Client: My target is the squalene cyclase C-terminal domain-containing protein from Desulfotomaculum copahuensis: MMEPDVLSKGLRNDAPYTHRKYLDAAALGLAGKLTNDNKLTEESRKLIKDGIKLQLKNGVNPEKGGYDSSYQMVGVVYAERWLVYFKNDPLKPDVENMIEKALKWEESRILKSGVIDTSGNTRVEGQGKEKGPNDTVKTVSYSFVVRGFAFWAVYDHDKHSELVARKVASGWDCIKKRKAKHI

The starting minibinder is: MKNLEKALKVKKKIKEDAEARVKVLKRIMNGVSEETKKYLKKLIKEIRKEARQEIGGDFELDDDDDDDD

Co-folded model of the target and the binder:
Amino acid sequence: MMEPDVLSKGLRNDAPYTHRKYLDAAALGLAGKLTNDNKLTEESRKLIKDGIKLQLKNGVNPEKGGYDSSYQMVGVVYAERWLVYFKNDPLKPDVENMIEKALKWEESRILKSGVIDTSGNTRVEGQGKEKGPNDTVKTVSYSFVVRGFAFWAVYDHDKHSELVARKVASGWDCIKKRKAKHI
Amino acid sequence: MKNLEKALKVKKKIKEDAEARVKVLKRIMNGVSEETKKYLKKLIKEIRKEARQEIGGDFELDDDDDDDD
Repeated sequence: MMEPDVLSKGLRNDAPYTHRKYLDAAALGLAGKLTNDNKLTEESRKLIKDGIKLQLKNGVNPEKGGYDSSYQMVGVVYAERWLVYFKNDPLKPDVENMIEKALKWEESRILKSGVIDTSGNTRVEGQGKEKGPNDTVKTVSYSFVVRGFAFWAVYDHDKHSELVARKVASGWDCIKKRKAKHI
Repeated sequence: MKNLEKALKVKKKIKEDAEARVKVLKRIMNGVSEETKKYLKKLIKEIRKEARQEIGGDFELDDDDDDDD
């Protein structure tokens, strides 16, 4: 088994992270579609394939060798953007399958209150406890989690995903209210 | 000419998708607290801003938000 941390340090201080495949694929795909540049759209498709190969059987898109309930949804949102740019692409069914599995896994991390469970996360809270540019601990991006489920509800006409997005929005409110009361 | 038309077709899809996503978020707002509505309104603004950046001004987006910031 290859040791991802050693390779990441050797390549550009970038660790291999699944969400980056989808983020870069969306950026290159948009640029390629807007400029009709086949080189860019083919690079975008390659990144999509790479991201799909990384997904675990249980729907986790790995981040630092494990799961992360925040970065999982960053990748989903960018894959959903990619589907807008590439509506009739042959990769469409594979991307749809990846998103469905990713959303199912993410749903298992959503508490009854709508708060996102970060236990075991490799990056945001949990075991990772990553810090942002201002040396403050990163927190879950409720924006990406809400967007990921809400956009899927539009794309697939899925009322369940809409209910999940509503639940997460309520958890977002709970988290914000707790922080505001300390001042 | 054909490249311009292909780009505008993609931008039209981006506009339509952004408007559909905003509509779902507005529907979600009807079922949550007023504090949560504030966060969803900000998310709607982010979605429209991102779509404007991608469209580059070729299409107008619906901009009838209720802004209580």

Where does it sit?

Consultant: Its first helix runs from target Leu34 and Asn36, past Val84 and Tyr85, to Phe151, Val154 and Glu162. After a loop, its second helix returns over target Asp173, Trp172 and Ala169 toward Arg147, Arg81 and Leu30. All structures and binding effects here are computed, not measured. Each edit changes the binder, and each variant is compared with the best design so far, the parent sequence.

Client: What happens with p.Val24Gly and p.Thr36Ile together?

Consultant: The modelled interface deteriorates sharply. In the parent sequence, Val24 rests against target Val154 and Glu162, while binder Thr36 touches target Ala169 and hydrogen-bonds to Asp173. Glycine removes a side chain and isoleucine removes a hydroxyl, but the variant has no reliable placement, and the two effects cannot be separated here.

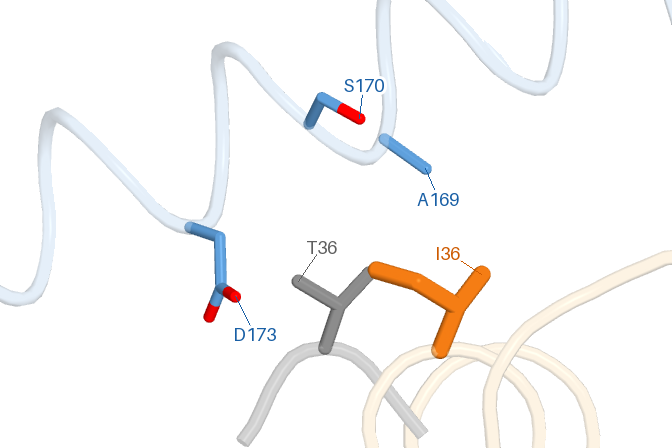
Binder edit p.Thr36Ile, with the old side chain gray, the new one orange, and target Ala169, Ser170 and Asp173 blue. Each close-up shows one of several predicted models, with close polar atoms joined by dashes; the text counts only contacts that most of the models share.

Client: How about p.Arg21Phe?

Consultant: It is predicted to be severely damaging. Binder Arg21 lies against target Phe151. Phenylalanine keeps that contact and also reaches target Arg147 and Ala150, so the contacts do not explain the result. Touching more of the target need not make a better design.

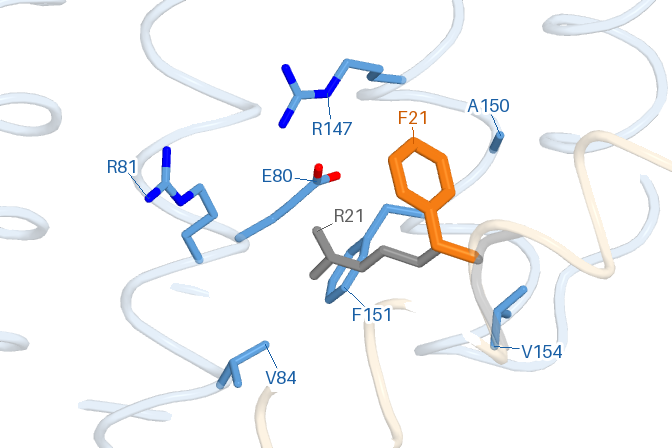
Edit p.Arg21Phe among target residues including Arg147, Ala150 and Phe151.

Client: And p.Asn3Ser with p.Glu54Lys?

Consultant: The modelled interface deteriorates greatly. Binder Ser3 retains the hydrogen bond to target Asn36, though not asparagine's packing. Binder Lys54 still touches target Leu30, but loses glutamate's hydrogen bond to target Tyr85 and brings a positive charge near Arg81. Repulsion is plausible, although either edit could contribute.

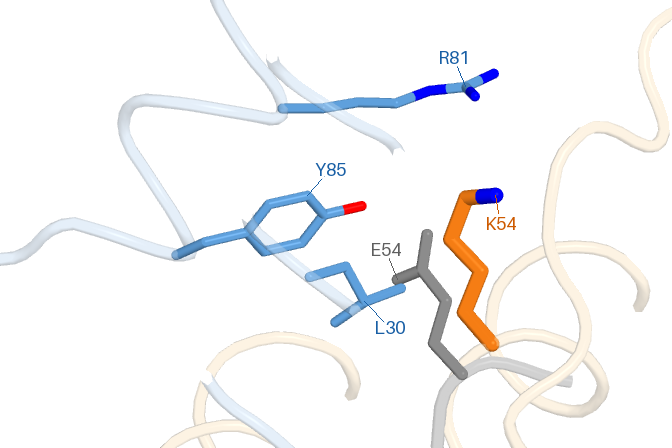
Edit p.Glu54Lys beside target Leu30, Arg81 and Tyr85.

Client: What do p.Lys6Phe and p.Lys13Met do?

Consultant: Together they are predicted to be highly damaging. Binder Lys6 only grazes target Asn36, and binder Lys13 leans on target Lys87. With both made hydrophobic, no dependable arrangement of the complex emerges, leaving the cause unclear.

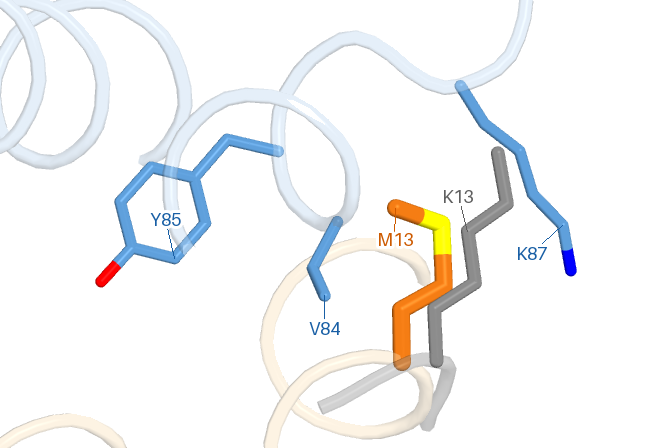
Edit p.Lys13Met near target Val84, Tyr85 and Lys87.

Client: What about p.Ile28Trp?

Consultant: The modelled interface deteriorates badly. Binder Ile28 fits against target Glu162 and Arg166, with a backbone hydrogen bond to the latter. Tryptophan may be too bulky there, but that is an inference, since the variant cannot be placed with confidence.

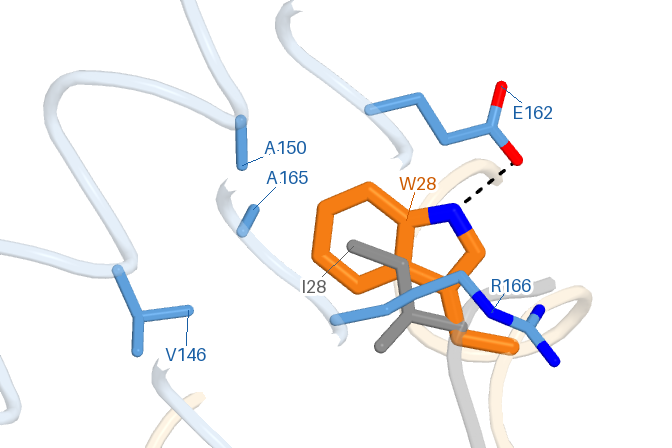
Edit p.Ile28Trp with target residues including Glu162, Ala165 and Arg166.

Client: How does p.Asp17Gln fare?

Consultant: It is predicted to be advantageous, and it joins the parent sequence. Both the old and new side chains lie against target Val84. Glutamine is longer and uncharged, which may suit that nonpolar neighbour better than a carboxylate does. The contacts alone do not explain the gain: binder Val10 actually loses its contact with target Lys33, as does binder Lys13 with target Lys87.

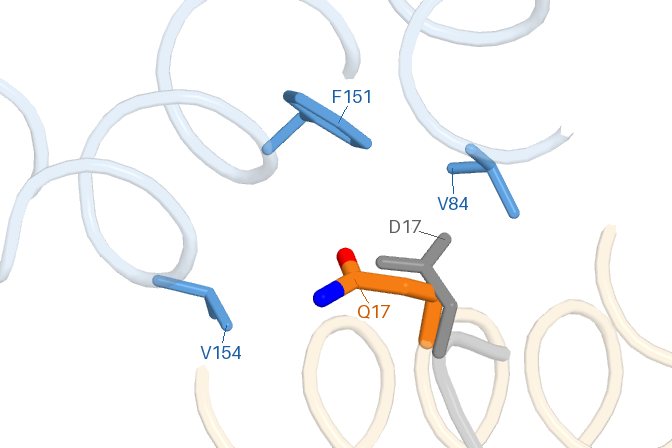
Edit p.Asp17Gln alongside target Val84, Phe151 and Val154.

Client: What does p.Val24Gly do by itself?

Consultant: The modelled interface deteriorates steeply. In this parent sequence, Val24 nestles against target Ala150, Val154 and Glu162, whereas glycine hardly reaches Val154. The binder shifts, bringing its Arg21 near the likewise positive target Arg81. Lost packing and glycine's poor helix propensity could both matter. This edit may be enough to account for the earlier paired result, so p.Thr36Ile remains unjudged.

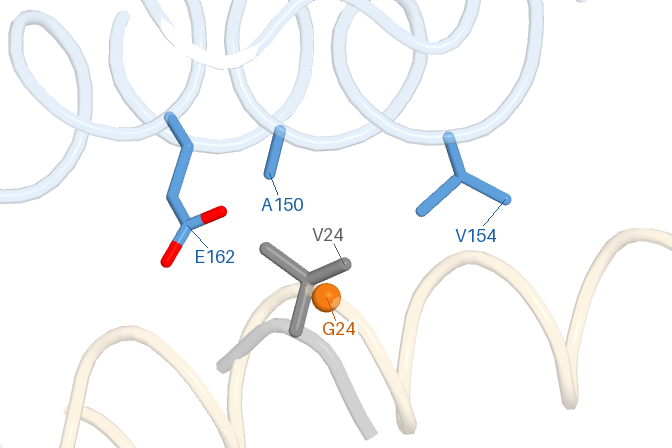
Edit p.Val24Gly facing target Ala150, Val154 and Glu162.

Client: And p.Lys11Tyr with p.Leu25Asn?

Consultant: That pair is predicted to be very damaging. Binder Lys11 lies along target Leu34, while binder Leu25 just brushes target Val146 and Ala150. The variant has no trustworthy position from which to read new contacts, and neither edit can be singled out.

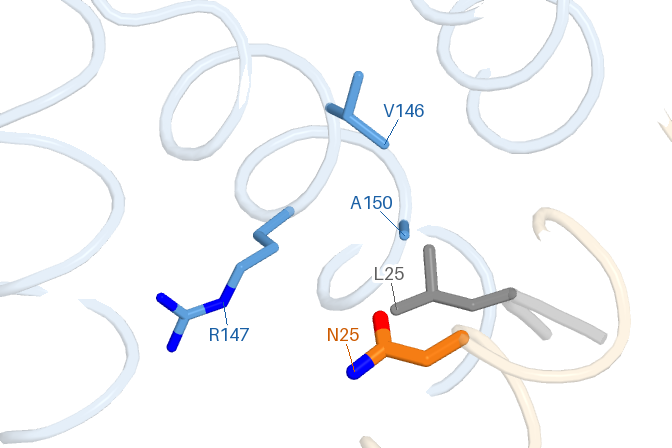
Edit p.Leu25Asn near target Val146, Arg147 and Ala150.

Client: What about p.Glu54Lys alone?

Consultant: The modelled interface deteriorates heavily. Binder Glu54 now forms a salt bridge with target Arg81, besides hydrogen-bonding to Tyr85 and touching Leu30. Lysine keeps only the Leu30 contact and sets like charges together. The binder moves, and its Phe59 settles on target Leu30, Ala31 and Leu34 without making up the loss. Both variants carrying this edit suggest that the position needs its negative charge.

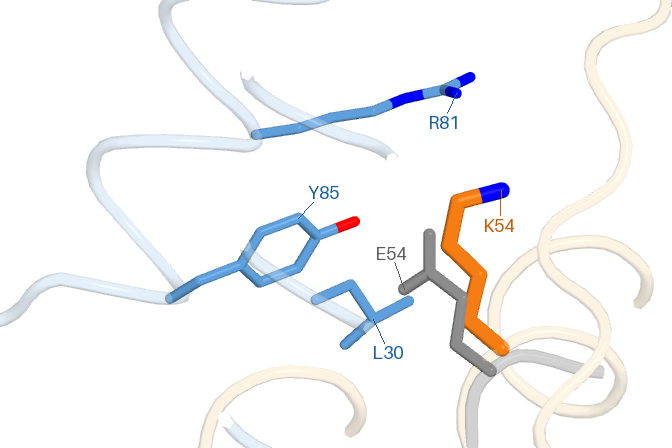
Edit p.Glu54Lys with target Leu30, Arg81 and Tyr85.

Client: How does p.Leu25Lys turn out?

Consultant: It is predicted to be severely damaging. Binder Leu25 has only marginal contact with target Val146 and Ala150, yet lysine leaves the complex without a credible arrangement. Perhaps leucine helps hold the binder's helices together, in a place where a charge is costly.

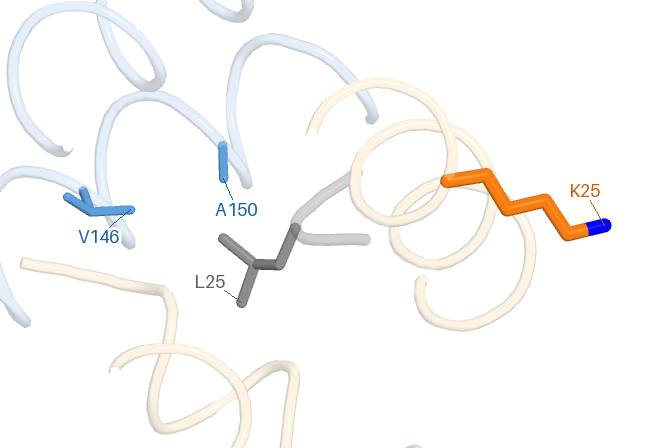
Edit p.Leu25Lys, overlaid on the parent sequence's pose, near target Val146 and Ala150.

Client: What follows from p.Ala7Tyr with p.Glu50Tyr?

Consultant: The modelled interface deteriorates markedly. Binder Tyr7 contacts target Leu34, as alanine does. Binder Glu50, however, forms salt bridges with target Arg81 and Arg147, which tyrosine merely skims. The binder shifts, putting its Phe59 against target Ala26, Ala27 and Leu30. Lost charge pairing is a likely contributor, though extra bulk at binder position 7 may also count.

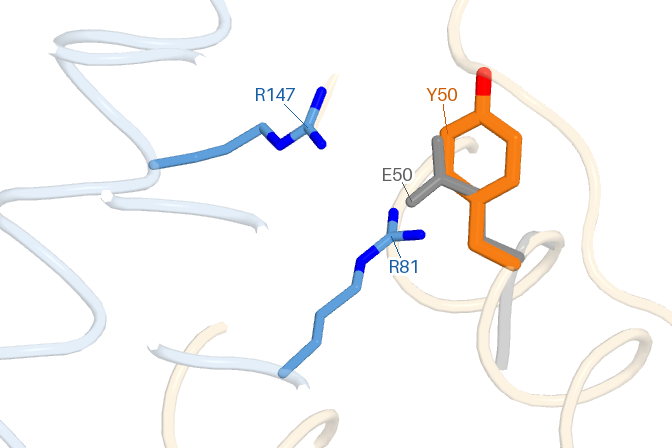
Edit p.Glu50Tyr beside target Arg81 and Arg147.

Client: And p.Arg21Glu plus p.Leu25Trp?

Consultant: The combination is predicted to be strongly damaging. Binder Glu21 keeps arginine's contact with target Phe151, and binder Trp25 presses on target Val146 and Arg147, where leucine makes little contact. The binder is displaced, however: its Val10 leaves target Leu34 and its Thr36 leaves target Ala169. The large ring, the charge reversal or both could be responsible.

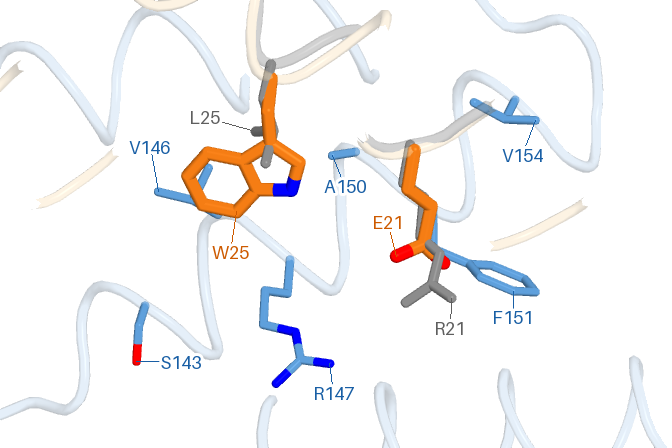
Edits p.Arg21Glu and p.Leu25Trp among target residues including Val146, Arg147 and Phe151.

Client: What is the effect of p.Lys11Ala?

Consultant: The modelled interface deteriorates substantially. Binder Lys11 rests on target Leu34, while alanine makes no consistent target contact. A new hydrogen bond from binder Lys6 to target Asn36 does not compensate. Lysine's long hydrocarbon stem probably supplies hydrophobic packing that alanine is too short to match.

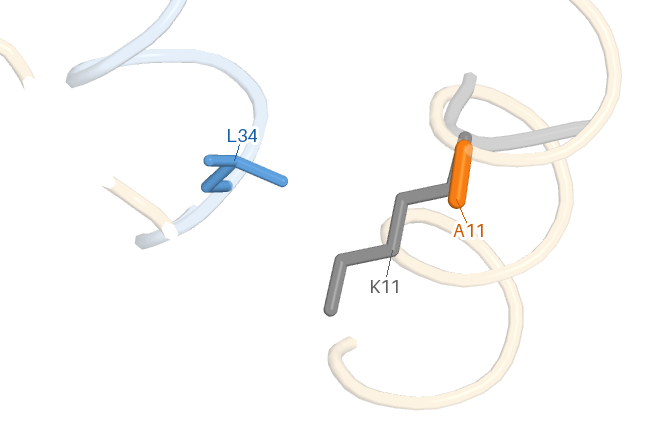
Edit p.Lys11Ala next to target Leu34.

Client: And p.Val10Arg?

Consultant: This edit is predicted to be highly damaging. Binder Val10 also sits against target Leu34, and with arginine the binder's placement becomes uncertain. A long, charged side chain presumably fits poorly where a compact, nonpolar one meets leucine.

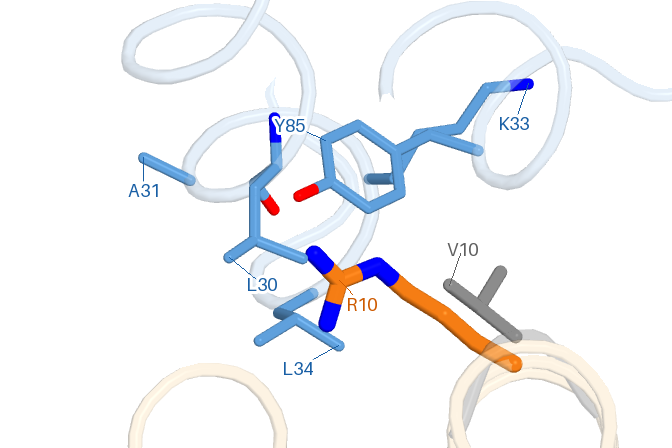
Edit p.Val10Arg, superimposed on the parent sequence's pose, with target residues including Leu30, Lys33 and Leu34.

Client: How about p.Leu25Arg?

Consultant: The modelled interface deteriorates drastically. Leucine's faint contacts with target Val146 and Ala150 give way to a complex with no reliable geometry. Lysine and arginine each fare poorly here alone, as do asparagine and tryptophan in paired edits. A need for a medium-sized hydrophobic side chain would fit them all.

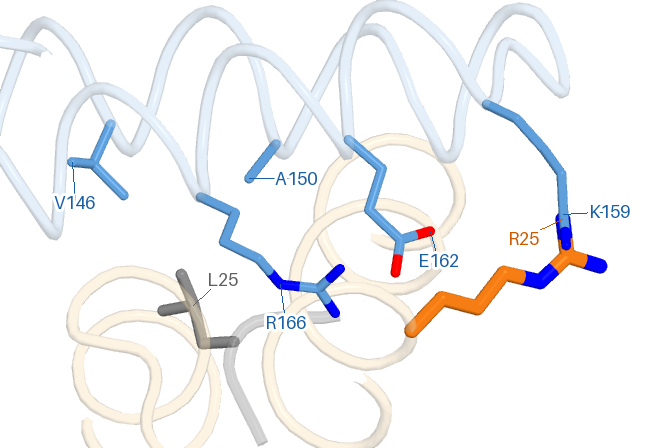
Edit p.Leu25Arg, overlaid on the parent sequence's pose, with target residues including Val146, Ala150 and Glu162.

Client: What do p.Val32Glu and p.Glu35Ser do together?

Consultant: The modelled interface improves, and both edits enter the parent sequence. In the binder's loop, Val32 scarcely reaches target Ala169 and Ser170, whereas glutamate lies against target Arg166 and hydrogen-bonds to Ser170. Binder Glu35 holds a negative charge near target Asp173, and serine replaces that mismatch with a hydrogen bond.

Binder Tyr39 also gains a hydrogen bond to the backbone of target Ser143 while leaving Lys176, and binder Leu43 loses contact with target Arg147. Better polar matching probably explains the gain, but neither edit can take the credit alone.

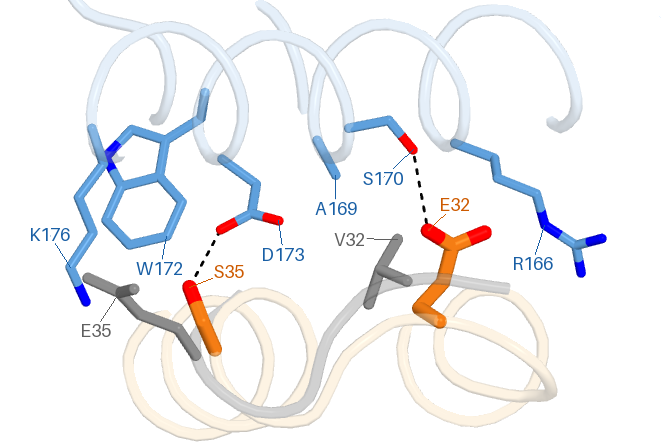
Edits p.Val32Glu and p.Glu35Ser with target residues including Arg166, Ser170 and Asp173.

Client: What about p.Tyr39Phe?

Consultant: It is predicted to be tolerated, with essentially no change, so the parent sequence keeps Tyr39. Phenylalanine lacks the hydrogen bond to target Ser143, but stays against Trp172 and adds packing with target Tyr142, Ser143, Val146 and Ala169. Binder Leu43 also regains target Arg147. The extra packing may offset the lost bond.

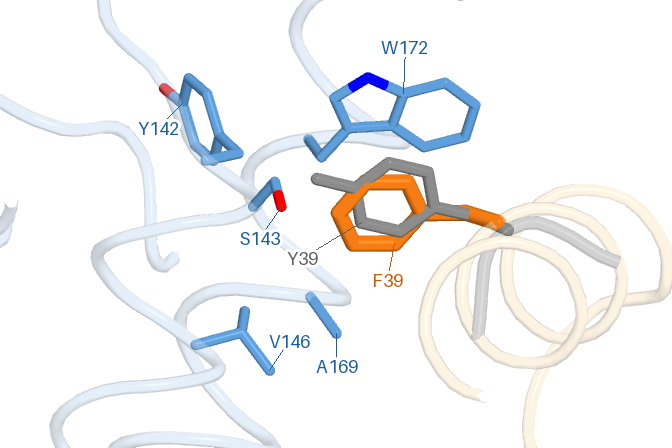
Edit p.Tyr39Phe amid target Tyr142, Ser143, Val146, Ala169 and Trp172.

Client: Which design comes out best overall?

Consultant: The one carrying p.Asp17Gln, p.Val32Glu and p.Glu35Ser. Its modelled interface improves on the starting one and is predicted with confidence. Its sequence is: MKNLEKALKVKKKIKEQAEARVKVLKRIMNGESESTKKYLKKLIKEIRKEARQEIGGDFELDDDDDDDD

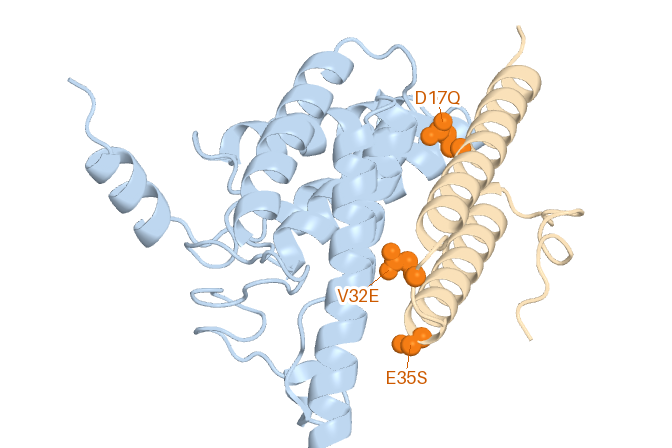
The whole final complex, with the target pale blue, the binder pale orange, and side chains that differ from the start as orange spheres.

Client: So what does this target want from a binder?

Consultant: Along the first helix, the predictions favor well-fitted nonpolar contact: compact binder Val10 and long Lys11 against target Leu34, binder Val24 against target Val154, and binder Ile28 against target Glu162 and Arg166. They prefer neutral glutamine to aspartate at binder position 17, and favor keeping binder Arg21 and Leu25, although the latter hardly meets the target.

On the second helix, they favor acidic side chains at binder position 54, facing target Arg81, and probably at 50, facing target Arg81 and Arg147. Binder position 39 accepts tyrosine or phenylalanine against target Trp172. Around the loop, binder Glu32 and Ser35 are favored as a pair, offering hydrogen bonds to target Ser170 and Asp173.

In the binder, the predictions argue against positive charge at positions 10, 25 and 54, trimming side chains at 11 and 24, and phenylalanine at 21 or tryptophan at 28. They favor preserving the existing packing and salt bridges while matching the nearby polar side chains to their target neighbours.